Student: The target is a PH domain-containing protein from Eubacteriales, possibly just one domain of it: MTKRERDNWIVNIENTAAVIESQLGAAVVEAVFRRYGAHGTGDLRSSDLPDIFSELYAIEADLN

The starting binder is a nanobody: QVQLQESGGGLVQAGGSLRLSCAASGSVSSIIYSGWYRQAPGKEREFVAAIFRRGRTLYADSVKGRFTISRDNAKNTVYLQMNSLKPEDTAVYYCAVIVGGSGNRLYWGQGTQVTVSS

Predicted starting complex, target first:
Amino acid sequence: MTKRERDNWIVNIENTAAVIESQLGAAVVEAVFRRYGAHGTGDLRSSDLPDIFSELYAIEADLN
Amino acid sequence: QVQLQESGGGLVQAGGSLRLSCAASGSVSSIIYSGWYRQAPGKEREFVAAIFRRGRTLYADSVKGRFTISRDNAKNTVYLQMNSLKPEDTAVYYCAVIVGGSGNRLYWGQGTQVTVSS
Repeated sequence: MTKRERDNWIVNIENTAAVIESQLGAAVVEAVFRRYGAHGTGDLRSSDLPDIFSELYAIEADLN
Repeated sequence: QVQLQESGGGLVQAGGSLRLSCAASGSVSSIIYSGWYRQAPGKEREFVAAIFRRGRTLYADSVKGRFTISRDNAKNTVYLQMNSLKPEDTAVYYCAVIVGGSGNRLYWGQGTQVTVSS
């Protein structure tokens, strides 16, 4: 995965996580990151980025 | 408005099981999120488990494999089955819901005490 591709995934993840955090609080977002062994976007493995985005996106969709 | 009533807490030996219930009443047709949280004395409230409108579930790492969230939509009730309980699970357990609409506000129950003795 290129640095540009990784940065694009990170932006999308952060935007989706921010919406969820504003509605459900930080703990729910933290629980999702912990499923991937991470505390935030900085320690996500590149191989996990599509999966965590898909999960966050599904959660956001349920809130709409 | 929504009102939540938790039940099922109590004292249990380590390794034991409890089932918590959260019955919702009022404007329940718009519930889009149901969750369990817990708070031990002197600690911050922490997320335990959630179930979303379409059935997606999410668990805190500390309870995964031991706790199961479920719901009965006919009764507007959400359950937390807690197995293999440990002393560190001791806390007041709170049910929370989001009613869909502008703002997506959380509504909280009053909590039920769970005490796990060694």

How does it sit on the target?

Tutor: The structures and binding effects here are all computed, with no experimental measurements behind them. Numbering runs sequentially along each chain, without an antibody scheme.

The binder covers a largely hydrophobic, helical surface. Its Y33 in CDR1, F52 in CDR2 and I98 in CDR3 gather around target L24, and F52 also reaches target I59 and D62. Binder I32 meets target L63, framework F47 covers target A27, V28 and A31, and binder L58 rests on target A31 and V32.

Among the polar contacts, binder R53 hydrogen-bonds to the backbone of target D62, while binder R54 forms a salt bridge with its side chain. Binder N104 hydrogen-bonds to target Q23 and the L63 backbone. Framework K64 lies near a like charge, target R35.

Student: The first round edits the binder with Y33F/R56F. Tighter or looser binding?

Tutor: Looser, by prediction. Y33 touches target L24, and R56 in CDR2 only grazes target E55, A58, I59 and D62. The edits remove a hydroxyl and a positive charge, but the variant cannot be placed reliably, so neither can be singled out. The starting design remains the current lead.

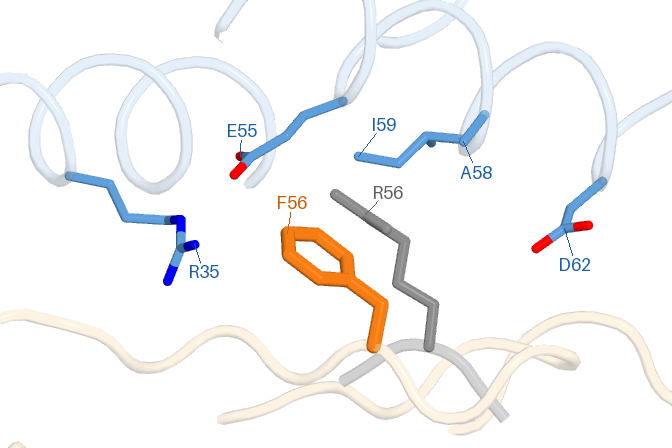
R56F beside target E55, I59 and D62, with the old side chain grey, the new one orange and target residues blue. The close-ups each come from a single predicted structure, whose polar contacts are dashed; only those that persist from model to model count as bonds in the text.

Student: Is R54S/G100R favourable or unfavourable for binding?

Tutor: Favourable in the model, and it becomes the current lead. S54 replaces the salt bridge to target D62 with a hydrogen bond. In CDR3, R100 bonds to the backbone of target N64, where glycine had no stable contact. Framework D61 gains a salt bridge with target R34, although binder N104 loses its hydrogen bonds and L58 leaves target A31. Either edit, or both, could supply the gain.

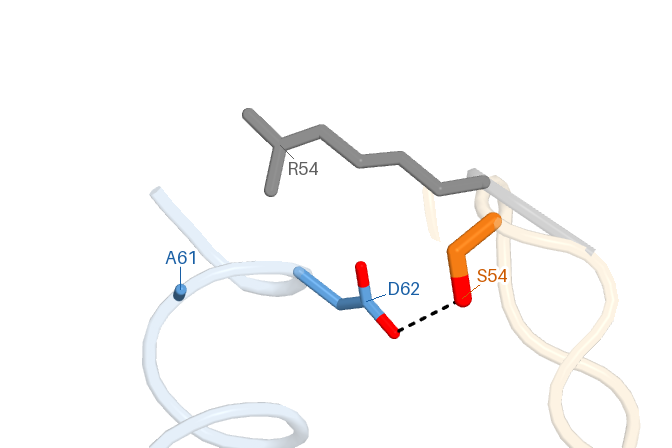
R54S beside target A61 and D62.

Student: Judge the I32L variant: does binding drop?

Tutor: No, it is predicted to climb. Both isomers lie against target L63, but leucine branches further from the backbone and may fit it better. Binder R53 also gains contact with target D62 and a hydrogen bond to the target's A61 backbone. I32L joins the current lead.

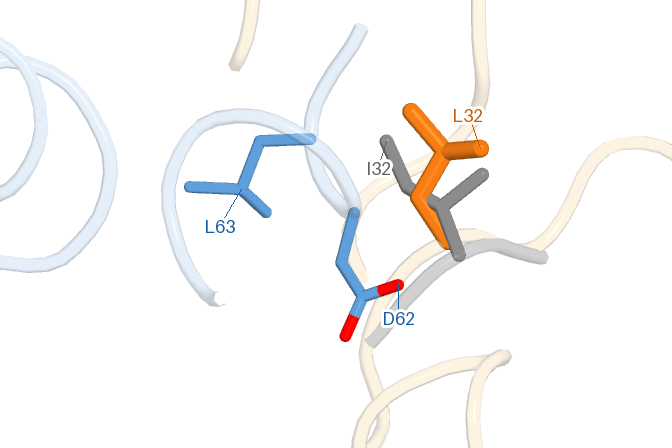
I32L with target D62 and L63.

Student: What's the effect of Y33F alone?

Tutor: Negative, as computed, so it is not kept. The ring still meets target L24, and binder Y37 even gains a hydrogen bond to that residue's backbone. The tyrosine hydroxyl seems useful, though the contacts don't show why.

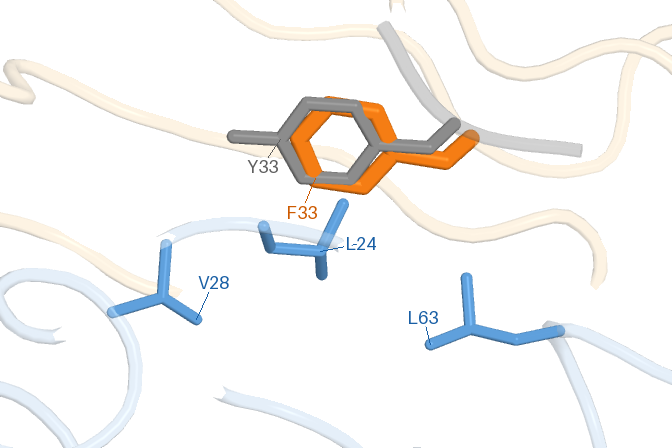
Y33F among target L24, V28 and L63.

Student: Would Y33H/I98V likely compromise the binder's hold?

Tutor: Yes, the predicted loss is large, and the current lead stands. Both original residues press against target L24, and the variant has no dependable pose. Histidine is smaller and more polar than tyrosine, and valine is shorter than isoleucine, so together they may cover that leucine poorly.

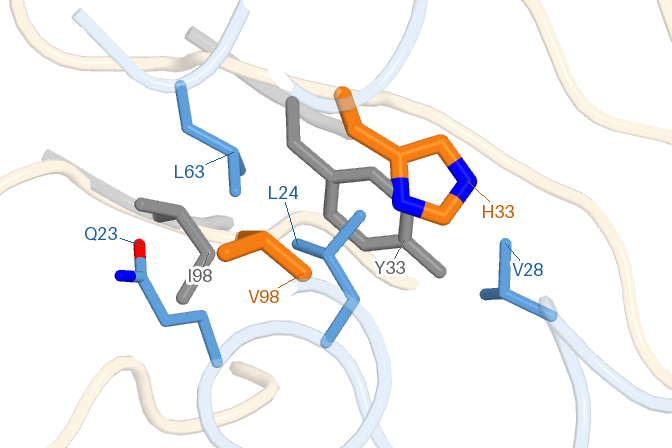
Y33H/I98V near target Q23, L24, V28 and L63.

Student: Tighter or looser after F52I/S54P?

Tutor: Far looser, the model suggests, so neither is kept. In the current lead, F52 spans target L24, I59, D62 and L63, and S54 hydrogen-bonds to D62. The variant's placement is uncertain. Isoleucine lacks the ring's reach, while proline removes a hydroxyl and constrains the loop; either could hurt.

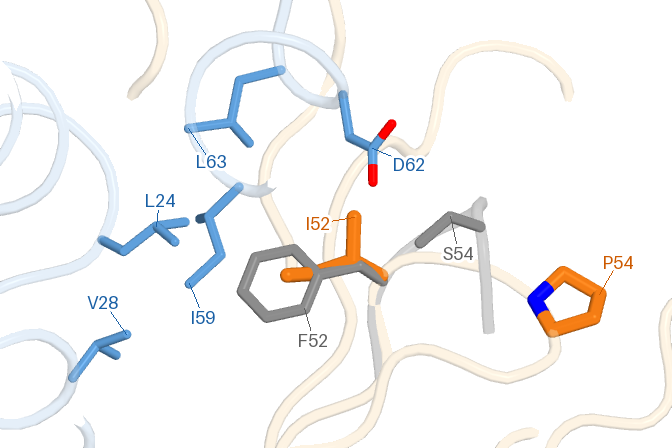
F52I/S54P facing target L24, I59, D62 and L63.

Student: Is F52W/L58F favourable or unfavourable?

Tutor: Strongly unfavourable by prediction, and the pair is dropped. F52 already fits between several target residues, and L58, also in CDR2, sits on target V32. Enlarging both may crowd the interface, but there is no trustworthy pose to confirm that.

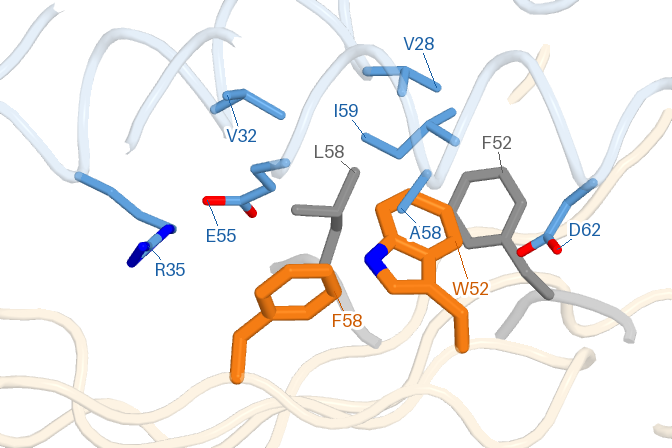
F52W/L58F with target V28, V32, I59 and D62.

Student: Judge R53K/R56S: does binding drop?

Tutor: Yes, predicted binding drops sharply. In the current lead, which stays, R53 bonds to the backbone of target A61, D62 and N64, and R56 leans on target I59. Lysine offers fewer hydrogen-bond donors and serine much less reach. With no clear pose for the variant, the blame cannot be divided.

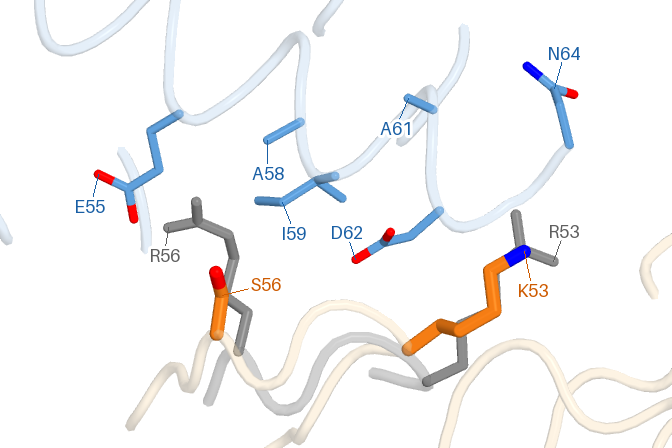
R53K/R56S near target I59, A61, D62 and N64.

Student: What does R56I do to binding?

Tutor: Negative, in the prediction, so arginine stays. Isoleucine preserves the contact with target I59, and the binder's S54 backbone gains a bond to target D62. However, binder F52 loses target L63, and binder R53 loses its bonds to target A61 and D62. The cost may come from a shift in the surrounding loop.

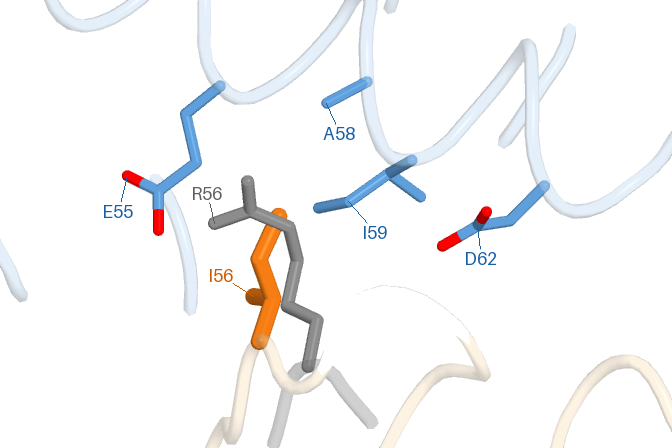
R56I beside target E55, A58, I59 and D62.

Student: Would L58A likely compromise the hold?

Tutor: Yes, severely, according to the model, and it is set aside. Leucine reaches target V32, whereas the alanine variant has no convincing placement. As this edit comes alone, it suggests that hydrophobic bulk at binder position 58 is an important support.

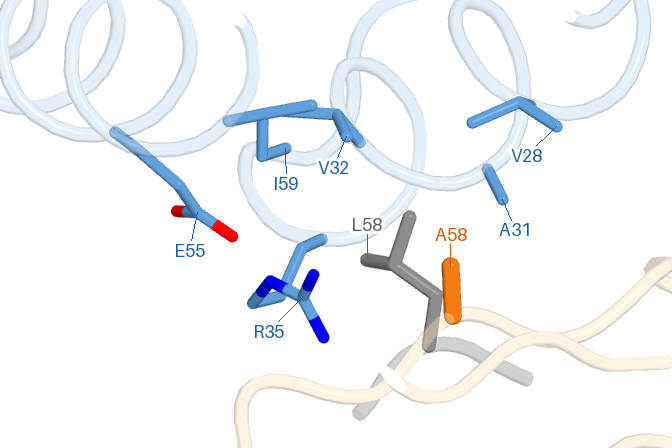
L58A facing target V28, A31 and V32.

Student: Tighter or looser with R56I/R100S?

Tutor: Neither, really; predicted binding is about level, and the current lead stays. I56 touches target E55 as well as I59, while S100 gives up the bond to target N64. Binder F52 and R53 lose the same contacts as with R56I alone, so those losses need not be costly. The contacts don't readily explain why this pair fares better than the single edit.

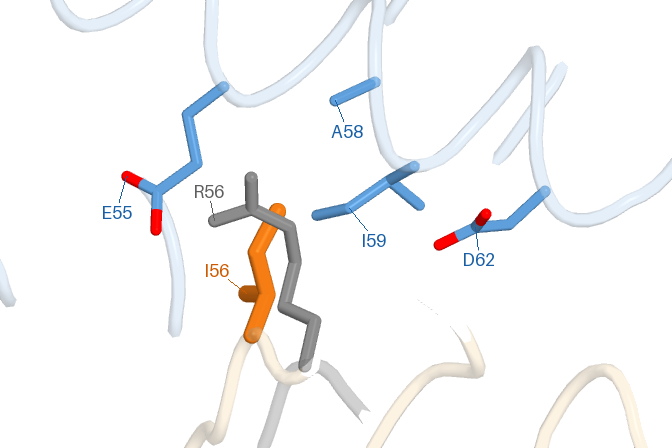
The R56I edit of this pair, with target E55, I59 and D62.

Student: Is N104D favourable or unfavourable?

Tutor: Neither; it looks neutral in the model and is not adopted. Asparagine and aspartate have similar shapes, and both rest against target Q23. The added charge appears to matter little beside that uncharged partner.

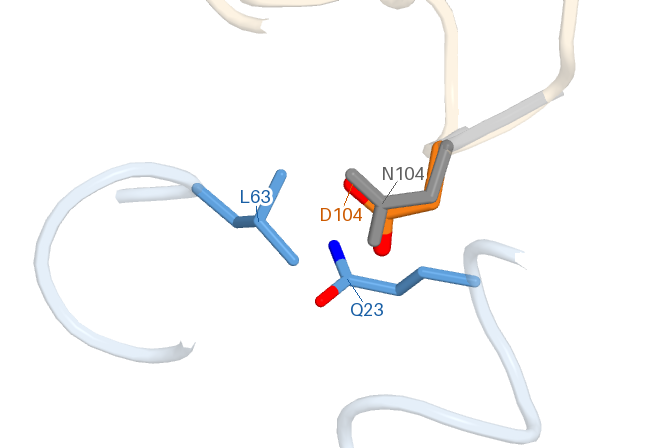
N104D near target Q23 and L63.

Student: Judge L58M/R100H: does binding drop?

Tutor: Yes, a steep drop is predicted, so both are discarded. The original side chains reach target V32 and the N64 backbone, and the new contacts cannot be assigned reliably. Since position 100 tolerates serine alongside R56I, swapping branched leucine for flexible methionine is a plausible culprit, but histidine is not cleared.

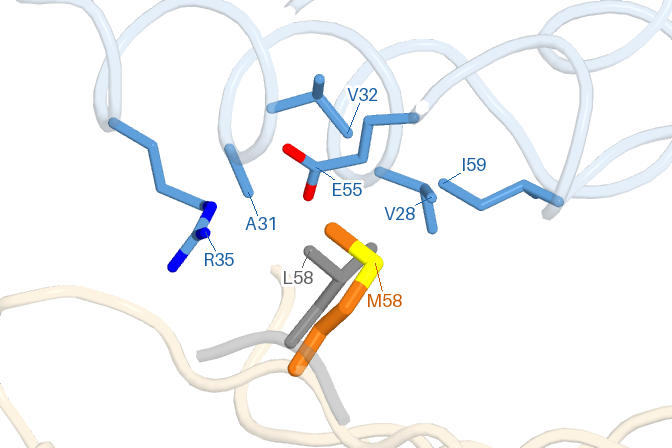
L58M beside target V28, A31 and V32.

Student: What's the effect of Y33F/S54G?

Tutor: Negative, as modelled, leaving the current lead unchanged. F33 keeps the contact with target L24, and glycine still hydrogen-bonds to target D62, using its backbone in place of serine's hydroxyl. Y33F alone is already unfavourable, so this says little against glycine.

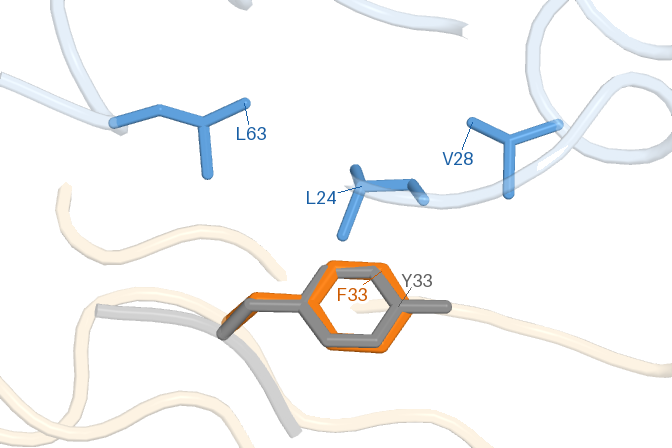
The Y33F edit of this pair, with target L24, V28 and L63.

Student: Would R53Y/Y59T likely compromise the hold?

Tutor: Yes, a weaker hold is expected, and neither carries forward. Y53 stays against target D62 but lacks arginine's hydrogen bonds to the target backbone. Binder Y59 only brushes target A31, and threonine makes no lasting contact. The lost bonds may contribute, though the edits are not separated.

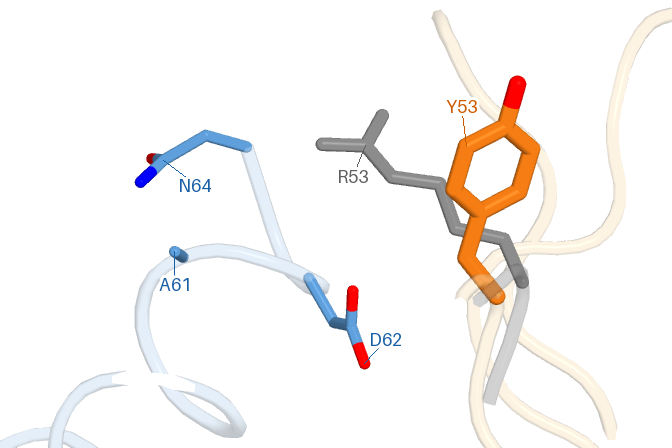
R53Y facing target A61, D62 and N64.

Student: Tighter or looser after S54K?

Tutor: Much looser, by prediction, so serine stays. Lysine touches target D62 without forming a salt bridge or keeping serine's hydrogen bond. Neighbouring binder R53 also loses its contacts with target A61 and D62. A long side chain may crowd this spot, and a nearby opposite charge is no guarantee of pairing.

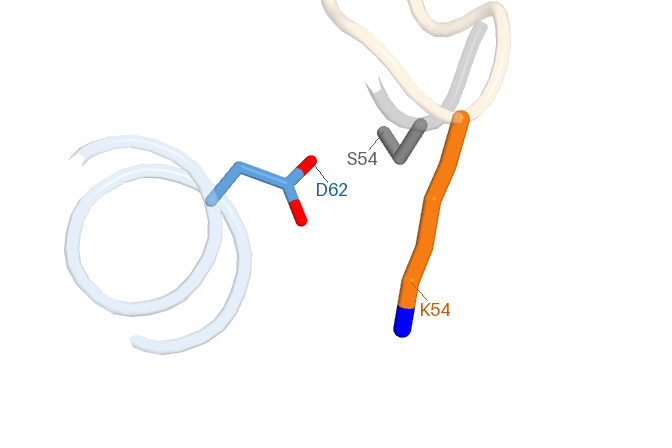
S54K beside target D62.

Student: Is R53K/I98L favourable or unfavourable?

Tutor: Favourable, as computed, and both enter the current lead. K53 has no persistent target contact, giving up arginine's backbone bonds, while L98 stays on target L24. Binder Y33 now reaches target V28, and binder N104 meets target S22 and bonds to its backbone. Better seating around target L24 may outweigh the lost bonds, but neither edit appears alone. Lysine is evidently tolerable at position 53 in this setting.

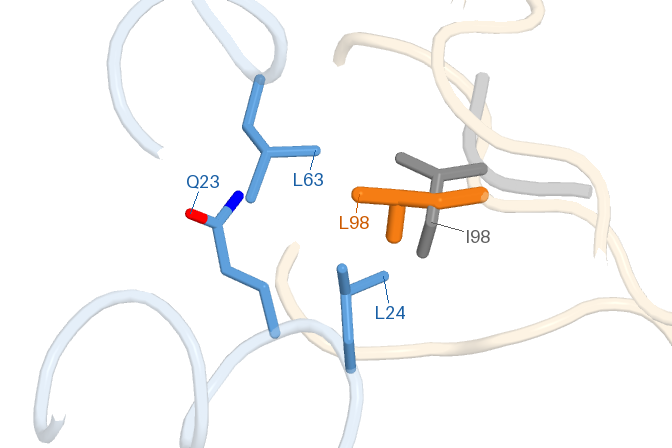
I98L among target Q23, L24 and L63.

Student: Judge the F52L variant: does binding drop?

Tutor: Yes, heavily in the model, so phenylalanine stays. Leucine keeps target I59 and D62 but no longer reaches L24 or L63. Binder R56 loses target I59, and binder L58 trades target V28 and A31 for I59. The ring seems to bridge the two helical stretches in a way leucine cannot.

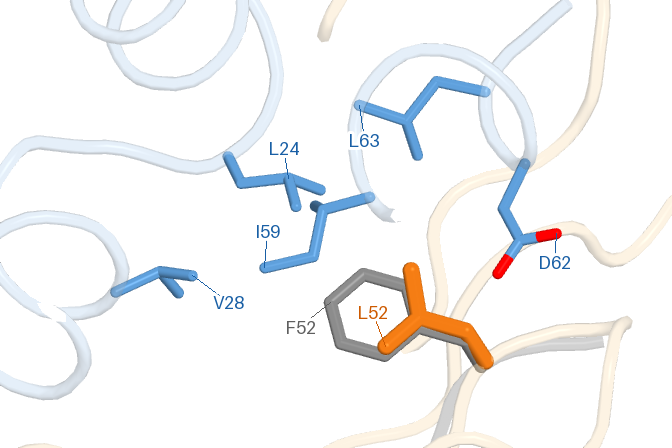
F52L with target L24, I59, D62 and L63.

Student: Which design is best overall?

Tutor: The one carrying I32L/R53K/R54S/I98L/G100R: QVQLQESGGGLVQAGGSLRLSCAASGSVSSILYSGWYRQAPGKEREFVAAIFKSGRTLYADSVKGRFTISRDNAKNTVYLQMNSLKPEDTAVYYCAVLVRGSGNRLYWGQGTQVTVSS

It is predicted to bind far better than the starting design, with moderate confidence in its modelled interface.

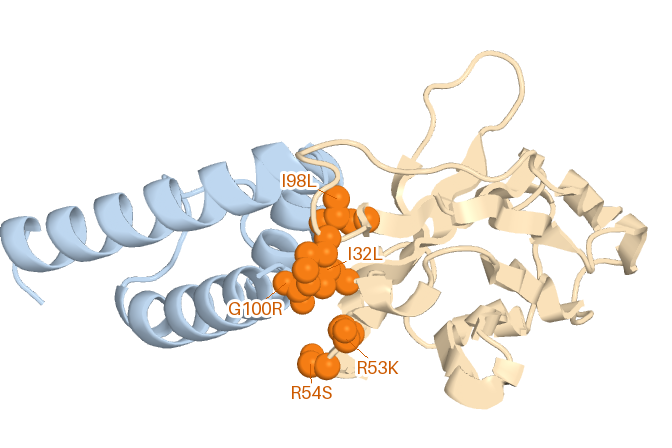
The final complex, with the target pale blue, the binder pale orange and side chains that differ from the start as orange spheres.

Student: So what does this target want from a binder?

Tutor: The predictions favour closely fitted hydrophobic cover for target L24, V28, V32, I59 and L63. On the binder, that means phenylalanine at 52, tyrosine at 33 and leucine at 32 and 58, each supported by a single edit. Leucine at 98 succeeds as part of a pair, and framework F47 adds cover but is never varied.

Around that patch, they favour a small hydrogen-bonding residue such as serine at binder 54, facing target D62, and arginine at 56, which in the final model lies on target I59 and forms a salt bridge with D62. Binder D61 pairs with target R34. Binder positions 53, 100 and 104 accept some changes, at 53 and 100 in the company of other edits.

The predictions argue against replacing the binder's F52 ring with an aliphatic side chain, trimming L58, enlarging both together, removing the Y33 hydroxyl or putting lysine at 54.